# Mutations in a minibinder against a restriction system protein

The target is a restriction system protein from Alphaproteobacteria.

Target sequence: MAIRDVQTLMLPVLREAAADEVRIGDVVERLTNNFHLTSEERSHLLPSGRQTTFANRVHWAKSYLGKAGIVELTRRAHFRITARGREVLAQPPDRIDIKYLTRFPEF

Starting binder sequence: MSKKEKIKILKDELQMQQQFFAFLLEAFKKSKSSKKKDALIDEIEQSMYDMEDTLEALEKLENQ

Here is the predicted structure of the unmutated complex.
Amino acid sequence: MAIRDVQTLMLPVLREAAADEVRIGDVVERLTNNFHLTSEERSHLLPSGRQTTFANRVHWAKSYLGKAGIVELTRRAHFRITARGREVLAQPPDRIDIKYLTRFPEF
Amino acid sequence: MSKKEKIKILKDELQMQQQFFAFLLEAFKKSKSSKKKDALIDEIEQSMYDMEDTLEALEKLENQ
Repeated sequence: MAIRDVQTLMLPVLREAAADEVRIGDVVERLTNNFHLTSEERSHLLPSGRQTTFANRVHWAKSYLGKAGIVELTRRAHFRITARGREVLAQPPDRIDIKYLTRFPEF
Repeated sequence: MSKKEKIKILKDELQMQQQFFAFLLEAFKKSKSSKKKDALIDEIEQSMYDMEDTLEALEKLENQ
């Protein structure tokens, strides 16, 4: 079945980063479990074979949030929520999608 | 979804990837932190692979 797309993942990714700095690999693992991905979905690879489709989607969700200033990289494979990100979580939309992100000038 | 619609979606995605690549380059130039620079190098590398995957998908569709 369909792998969760980037726009459905942005709010879940932000919630995972709400308390403290997180590692992207740990976020992928937790969301894989939370979304109850099937064995096929967990192992589904991008055409290049370089990365699973789901891990790639989670990485993209983090990247969009980063470009919008909602999260920031701290060190290799790690990121944290920003003050802007905390404001978003205080009044979250039903979903963080590309349209929502356009409200931020950095995006 | 039509072939034309699929191509448009991929071209829009590529444009976002290019904008993100430019954002990463600016962040790298401005960062003073060695740890952040190392993280940004990893992100830049990932961005390059993602653009390559998108371009390959576009090529396959346009050659059908």

All structures and outcomes described here are computed predictions, untested by experiment.

## F20K

For F20K, the predicted outcome is a large loss of affinity. Phe20, on the binder's first helix, rests against target Ser63 and Lys67, whereas the lysine variant cannot be placed reliably on the target. Trading an aromatic ring for a positive charge beside Lys67 plausibly removes packing and adds repulsion. The starting design remains the parent, the sequence in which mutations are made.

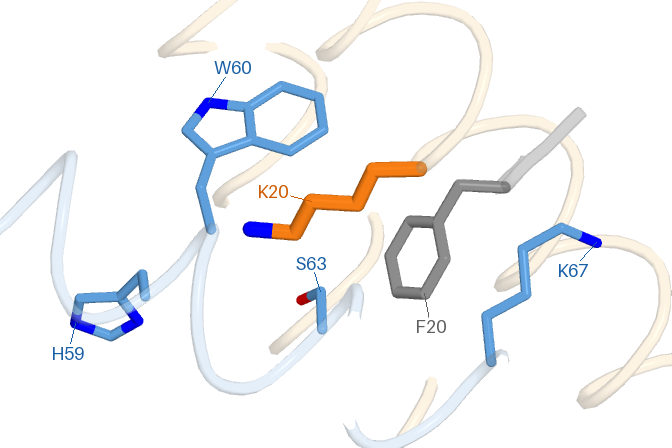
F20K, with the old side chain gray, the new one orange, and target His59, Trp60, Ser63 and Lys67 blue. Dashes in these pictures mark polar contacts in a single prediction; the discussion ignores those that don't recur across predictions.

## F23W and L24A

The F23W/L24A form of the binder is predicted to grip the target more tightly. On the first helix, Trp23 covers target Gly66 and Lys67 as phenylalanine did, while position 24 makes no lasting contact in either form. Binder Met16 also reaches target Trp60, and binder Glu43 gains a hydrogen bond to target Ser63. The larger ring may fit better, although neither mutation is tested alone. Both are carried forward.

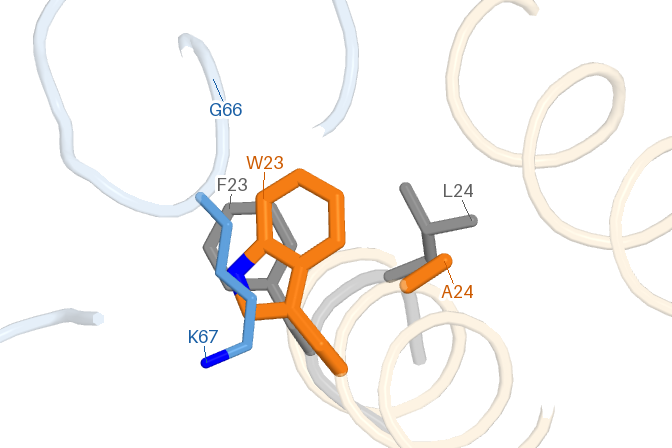
F23W and L24A with target Gly66 and Lys67.

## D38F and E43G

Together, D38F and E43G likely disfavor complex formation strongly. On the second helix, binder Glu43 forms a salt bridge with target Lys62, hydrogen-bonds to Ser63 and lies against Leu73; glycine merely grazes target His59. Binder Phe38 also meets target Arg76 more loosely than aspartate did. Lost polar contacts and glycine's tendency to destabilize helices could both contribute. The parent is kept.

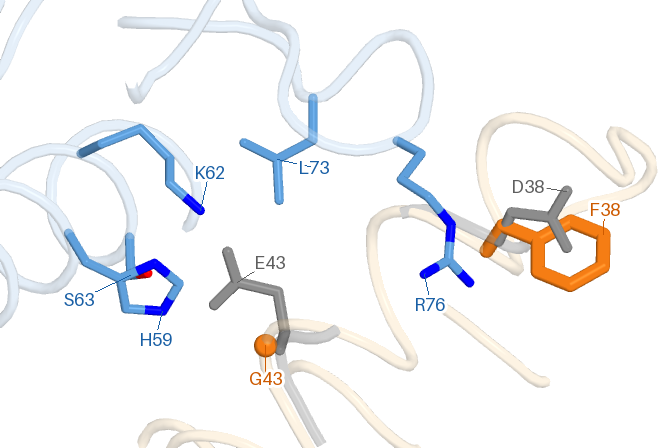
E43G and D38F with target His59, Lys62, Ser63, Leu73 and Arg76.

## M16A and E52R

In the M16A/E52R variant, the modelled interaction is weakened. Met16, on the binder's first helix, lies against target Trp60 and Tyr64, but alanine scarcely reaches Tyr64. On the second helix, position 52 exchanges a marginal contact with target Arg50 for one with Ser48. Reduced hydrophobic packing is a plausible cause, as is positive charge near Arg50. Neither mutation is retained.

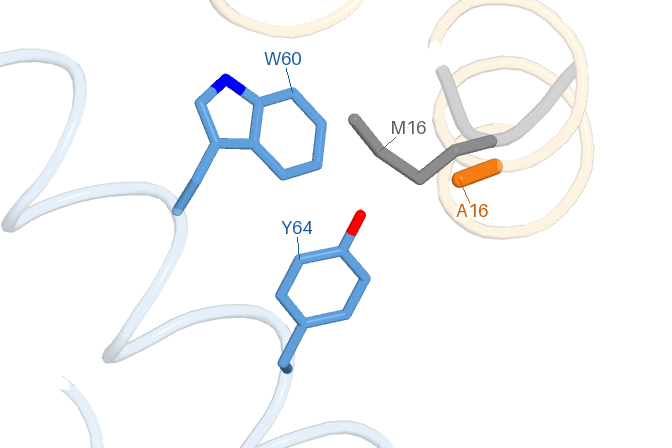
M16A with target Trp60 and Tyr64.

## D42Y

Modelling D42Y suggests poorer binding. Asp42, on the binder's second helix, forms a salt bridge with target Arg76; tyrosine instead leans on Arg76 and Ala77. Binder Asp38 takes over the salt bridge, but hydrogen bonds to target Ser63 and Gln51 disappear, suggesting that the bulky ring disturbs its neighbors. The parent stands.

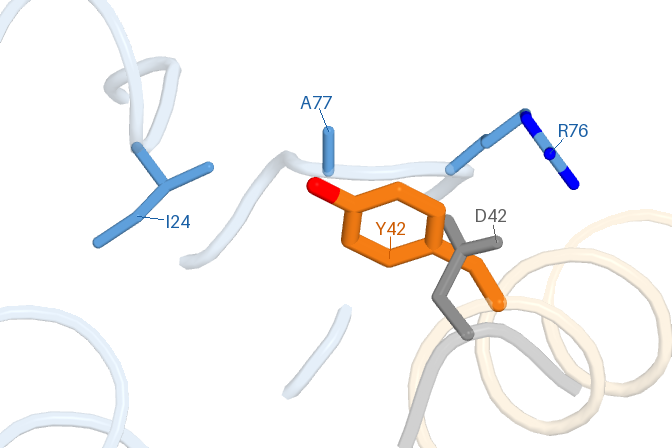
D42Y with target Ile24, Arg76 and Ala77.

## F20H and Q46K

With F20H and Q46K, the design is expected to rank far below the parent as a binder. Binder His20 still meets target Trp60 and Ser63 but loses Tyr64 and Lys67. On the second helix, Lys46 stays against target His59 and Trp60 without glutamine's hydrogen bond to Gln51. A smaller, more polar ring and a charge within the interface may both be costly. Both mutations are dropped.

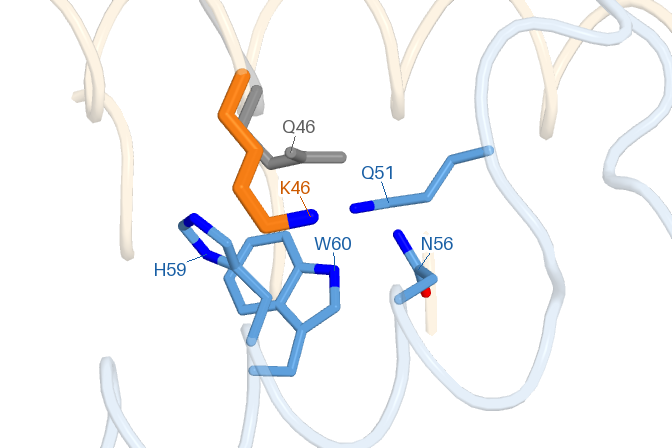
Q46K with target Gln51, Asn56, His59 and Trp60.

## D38Y and D42W

For D38Y with D42W, the prediction is a large drop in affinity. Binder Tyr38 remains against target Arg76, while Trp42 gives up the salt bridge to lie across target His59, Arg76 and Ala77. The hydrogen bond to target Gln51 is again lost. Two large rings appear to be poor substitutes for small acidic side chains around this arginine, and the parent is unchanged.

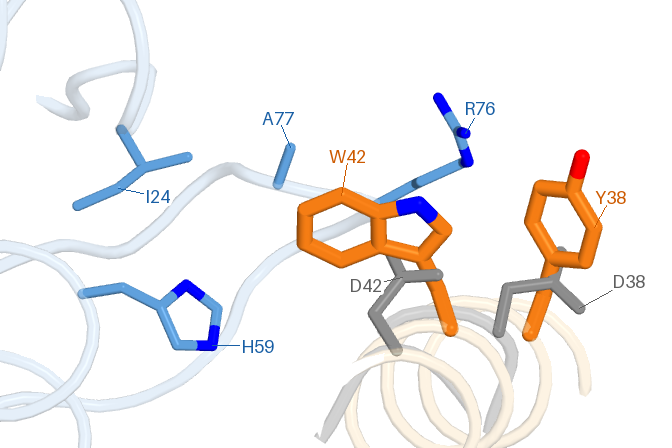
D42W and D38Y with target Ile24, His59, Arg76 and Ala77.

## Q46F

The Q46F form is predicted to hold the target more tightly. Phenylalanine forfeits the hydrogen bond to target Gln51 but stays against His59 and Trp60, whose rings probably suit an aromatic partner better than an amide. Elsewhere, binder Glu43 gains a hydrogen bond to target His59 while leaving Leu73, and binder Met16 shifts from target Trp60 to Ile98. This design becomes the parent.

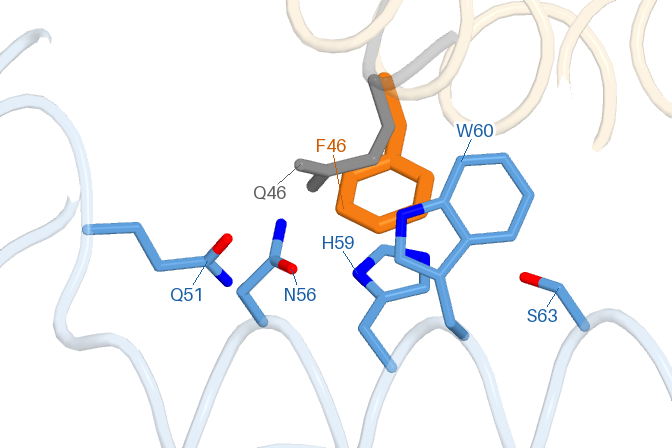
Q46F with target Gln51, Asn56, His59, Trp60 and Ser63.

## S47T

S47T likely leaves complex formation about as favorable as before. Serine and threonine both touch target Trp60 from the second helix, and the added methyl group appears to be accommodated, with contacts elsewhere both gained and lost. The parent keeps Ser47.

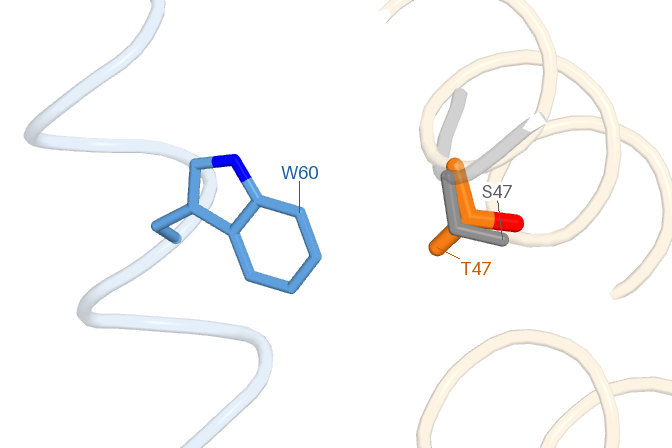
S47T with target Trp60.

## Q17S and D42M

In the Q17S/D42M variant, the computed interaction is weaker. On the binder's first helix, Ser17 preserves glutamine's contact with target Trp60. Binder Met42 replaces the salt bridge with packing against target Arg76 and Ala77, although binder Glu45 now pairs with Arg76. The result fits a preference for a small polar residue at position 42, but Q17S may share the cost. Neither is kept.

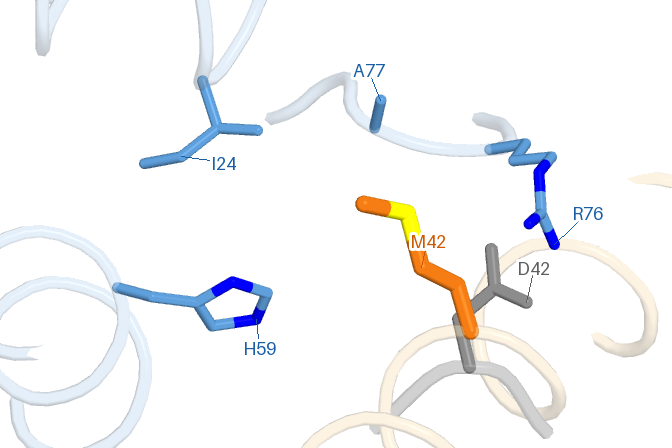
D42M with target Ile24, His59, Arg76 and Ala77.

## D50S and E56A

Modelling D50S with E56A suggests better binding. On the binder's second helix, Ser50 keeps aspartate's hydrogen bonds to target Asn56 and Trp60, and binder Ala56 settles against target Pro47, where glutamate had no stable contact. Binder Glu52 gains a salt bridge to target Arg50, and binder Asp53 reaches target Leu46. Smaller, uncharged side chains may let this end of the helix sit closer, though their contributions cannot be separated. Both enter the parent.

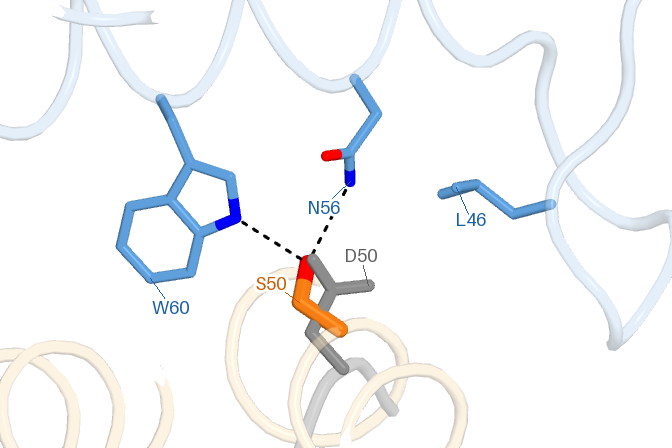
D50S with target Leu46, Asn56 and Trp60.

## D42N

With D42N, the design is expected to rank alongside the parent as a binder. Asparagine hydrogen-bonds to target Arg76, and binder Asp38 supplies the salt bridge. Charge at position 42 thus seems dispensable when a compact polar group remains and an acid lies nearby. The parent retains Asp42.

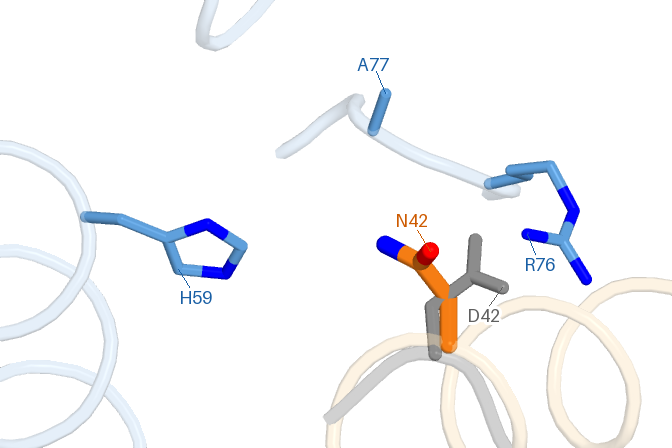
D42N with target His59, Arg76 and Ala77.

## Y49W and S50Y

For Y49W with S50Y, a large loss of affinity is predicted. Binder Trp49 rests on target Arg50 as tyrosine did. Binder Tyr50 still touches target Asn56 and Trp60 but hydrogen-bonds to neither. Since aspartate and serine both make those bonds, the site probably needs a short polar side chain, although a cost from Y49W cannot be excluded. The pair is discarded.

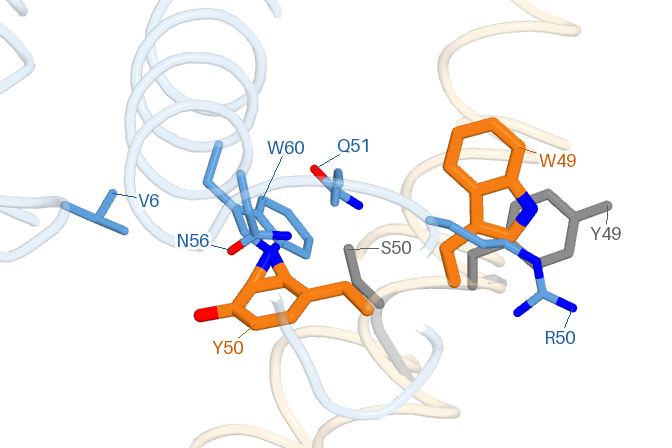
S50Y and Y49W with target Arg50, Gln51, Asn56 and Trp60.

## S47A and Y49N

The S47A/Y49N form is predicted to grip about as tightly as the parent. Binder Ala47 maintains the contact with target Trp60, and binder Asn49 that with target Arg50. Neither the serine hydroxyl nor the tyrosine ring appears essential. The parent stays as it is.

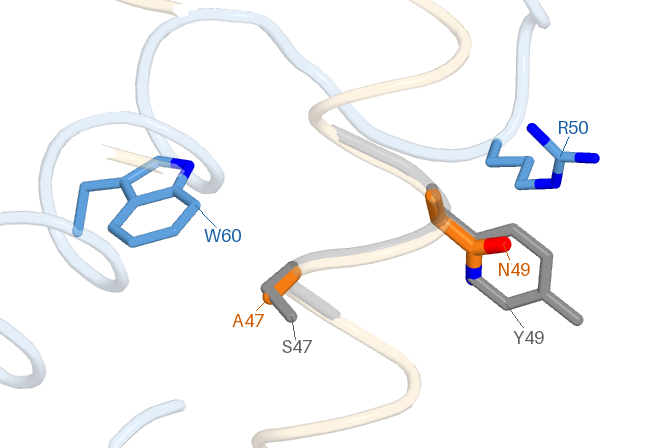
S47A and Y49N with target Arg50 and Trp60.

## L40A

L40A likely has little effect on complex formation. Leu40, on the binder's second helix, lies against target Leu73, and alanine loses that contact. Binder Met16, Phe20 and Trp23 adjust their packing, but the contacts do not establish whether this compensates. Leucine remains in the parent.

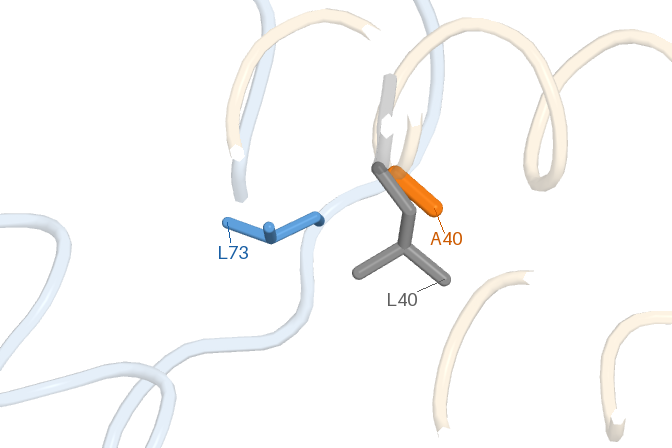
L40A with target Leu73.

## F20L and E43Y

In the F20L/E43Y variant, the predicted interaction is greatly weakened. Binder Leu20 keeps phenylalanine's partners and adds target Tyr64. Binder Tyr43 simply rests on target Ser63, without glutamate's salt bridge to Lys62 or hydrogen bonds to His59 and Ser63. That loss is the more evident explanation and echoes the design containing E43G, though neither isolates position 43. The parent is retained.

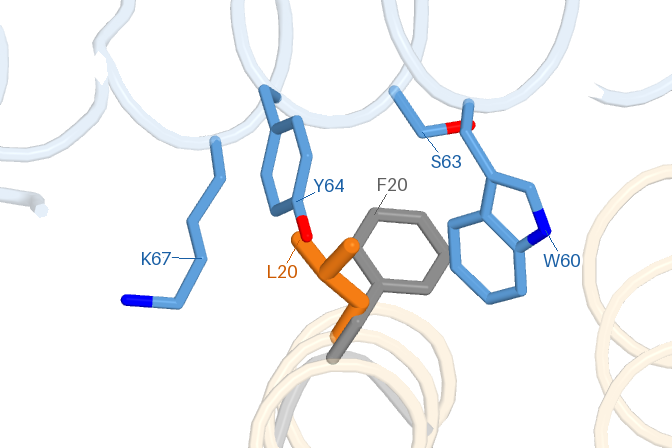
F20L with target Trp60, Ser63, Tyr64 and Lys67.

## M16A and F46Q

Modelling M16A with F46Q suggests poorer binding. Binder Met16 spans target Tyr64, Ile98 and Phe107, whereas alanine only brushes Tyr64. Binder Gln46 recovers the hydrogen bond to target Gln51 but loses Asn56 and Trp60. Both mutations reduce packing, and earlier designs are consistent with a cost from each. Neither is carried forward.

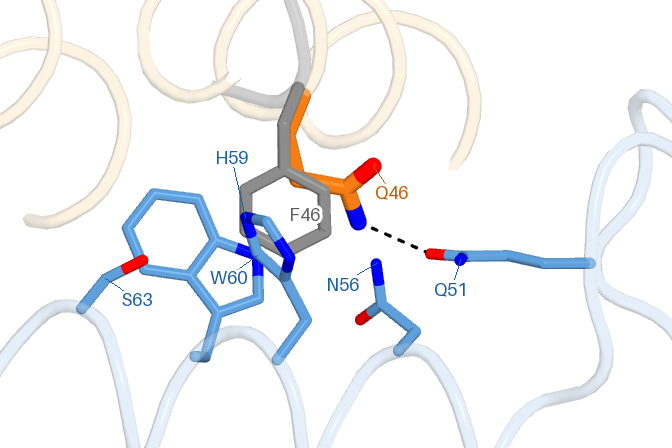
F46Q with target Gln51, Asn56, His59, Trp60 and Ser63.

## F23W, L24A, Q46F, D50S and E56A combined

The best design carries F23W, L24A, Q46F, D50S and E56A. It is predicted to bind far better than the starting design, and its interface is modelled with confidence.

Final binder sequence: MSKKEKIKILKDELQMQQQFFAWALEAFKKSKSSKKKDALIDEIEFSMYSMEDTLAALEKLENQ

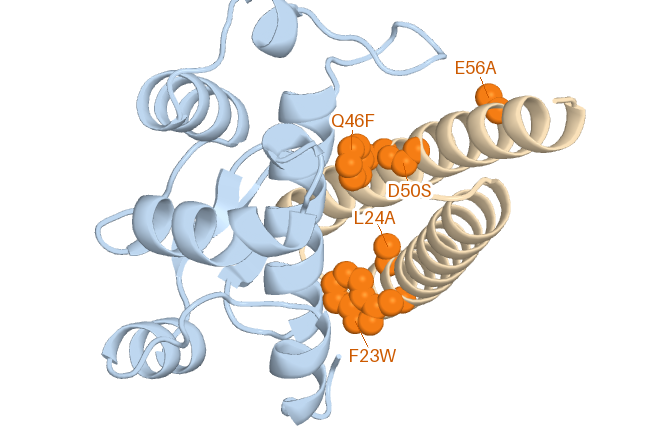
The final complex, with the target pale blue, the binder pale orange and side chains that differ from the start as orange spheres.

## What the target wants from a binder

The predictions favor hydrophobic packing along the target's helical surface from His59 to Lys67. The binder supplies it with a long side chain at position 16, phenylalanine at 20 and 46, and tryptophan at 23, introduced together with Ala24. Only Q46F shows its benefit in isolation.

They also favor well-matched polar groups: glutamate at binder position 43 for target His59, Lys62 and Ser63; aspartate or asparagine at 42 for target Arg76; and a short hydrogen-bonding residue at 50 for target Asn56 and Trp60, best as serine accompanied by binder Ala56. Binder positions 40, 47 and 49 tolerate the substitutions tried.

The predictions argue against bulky residues at binder positions 42 and 50, shortening Met16 to alanine, and replacing Phe20 or Glu43, although much of that evidence comes from paired mutations.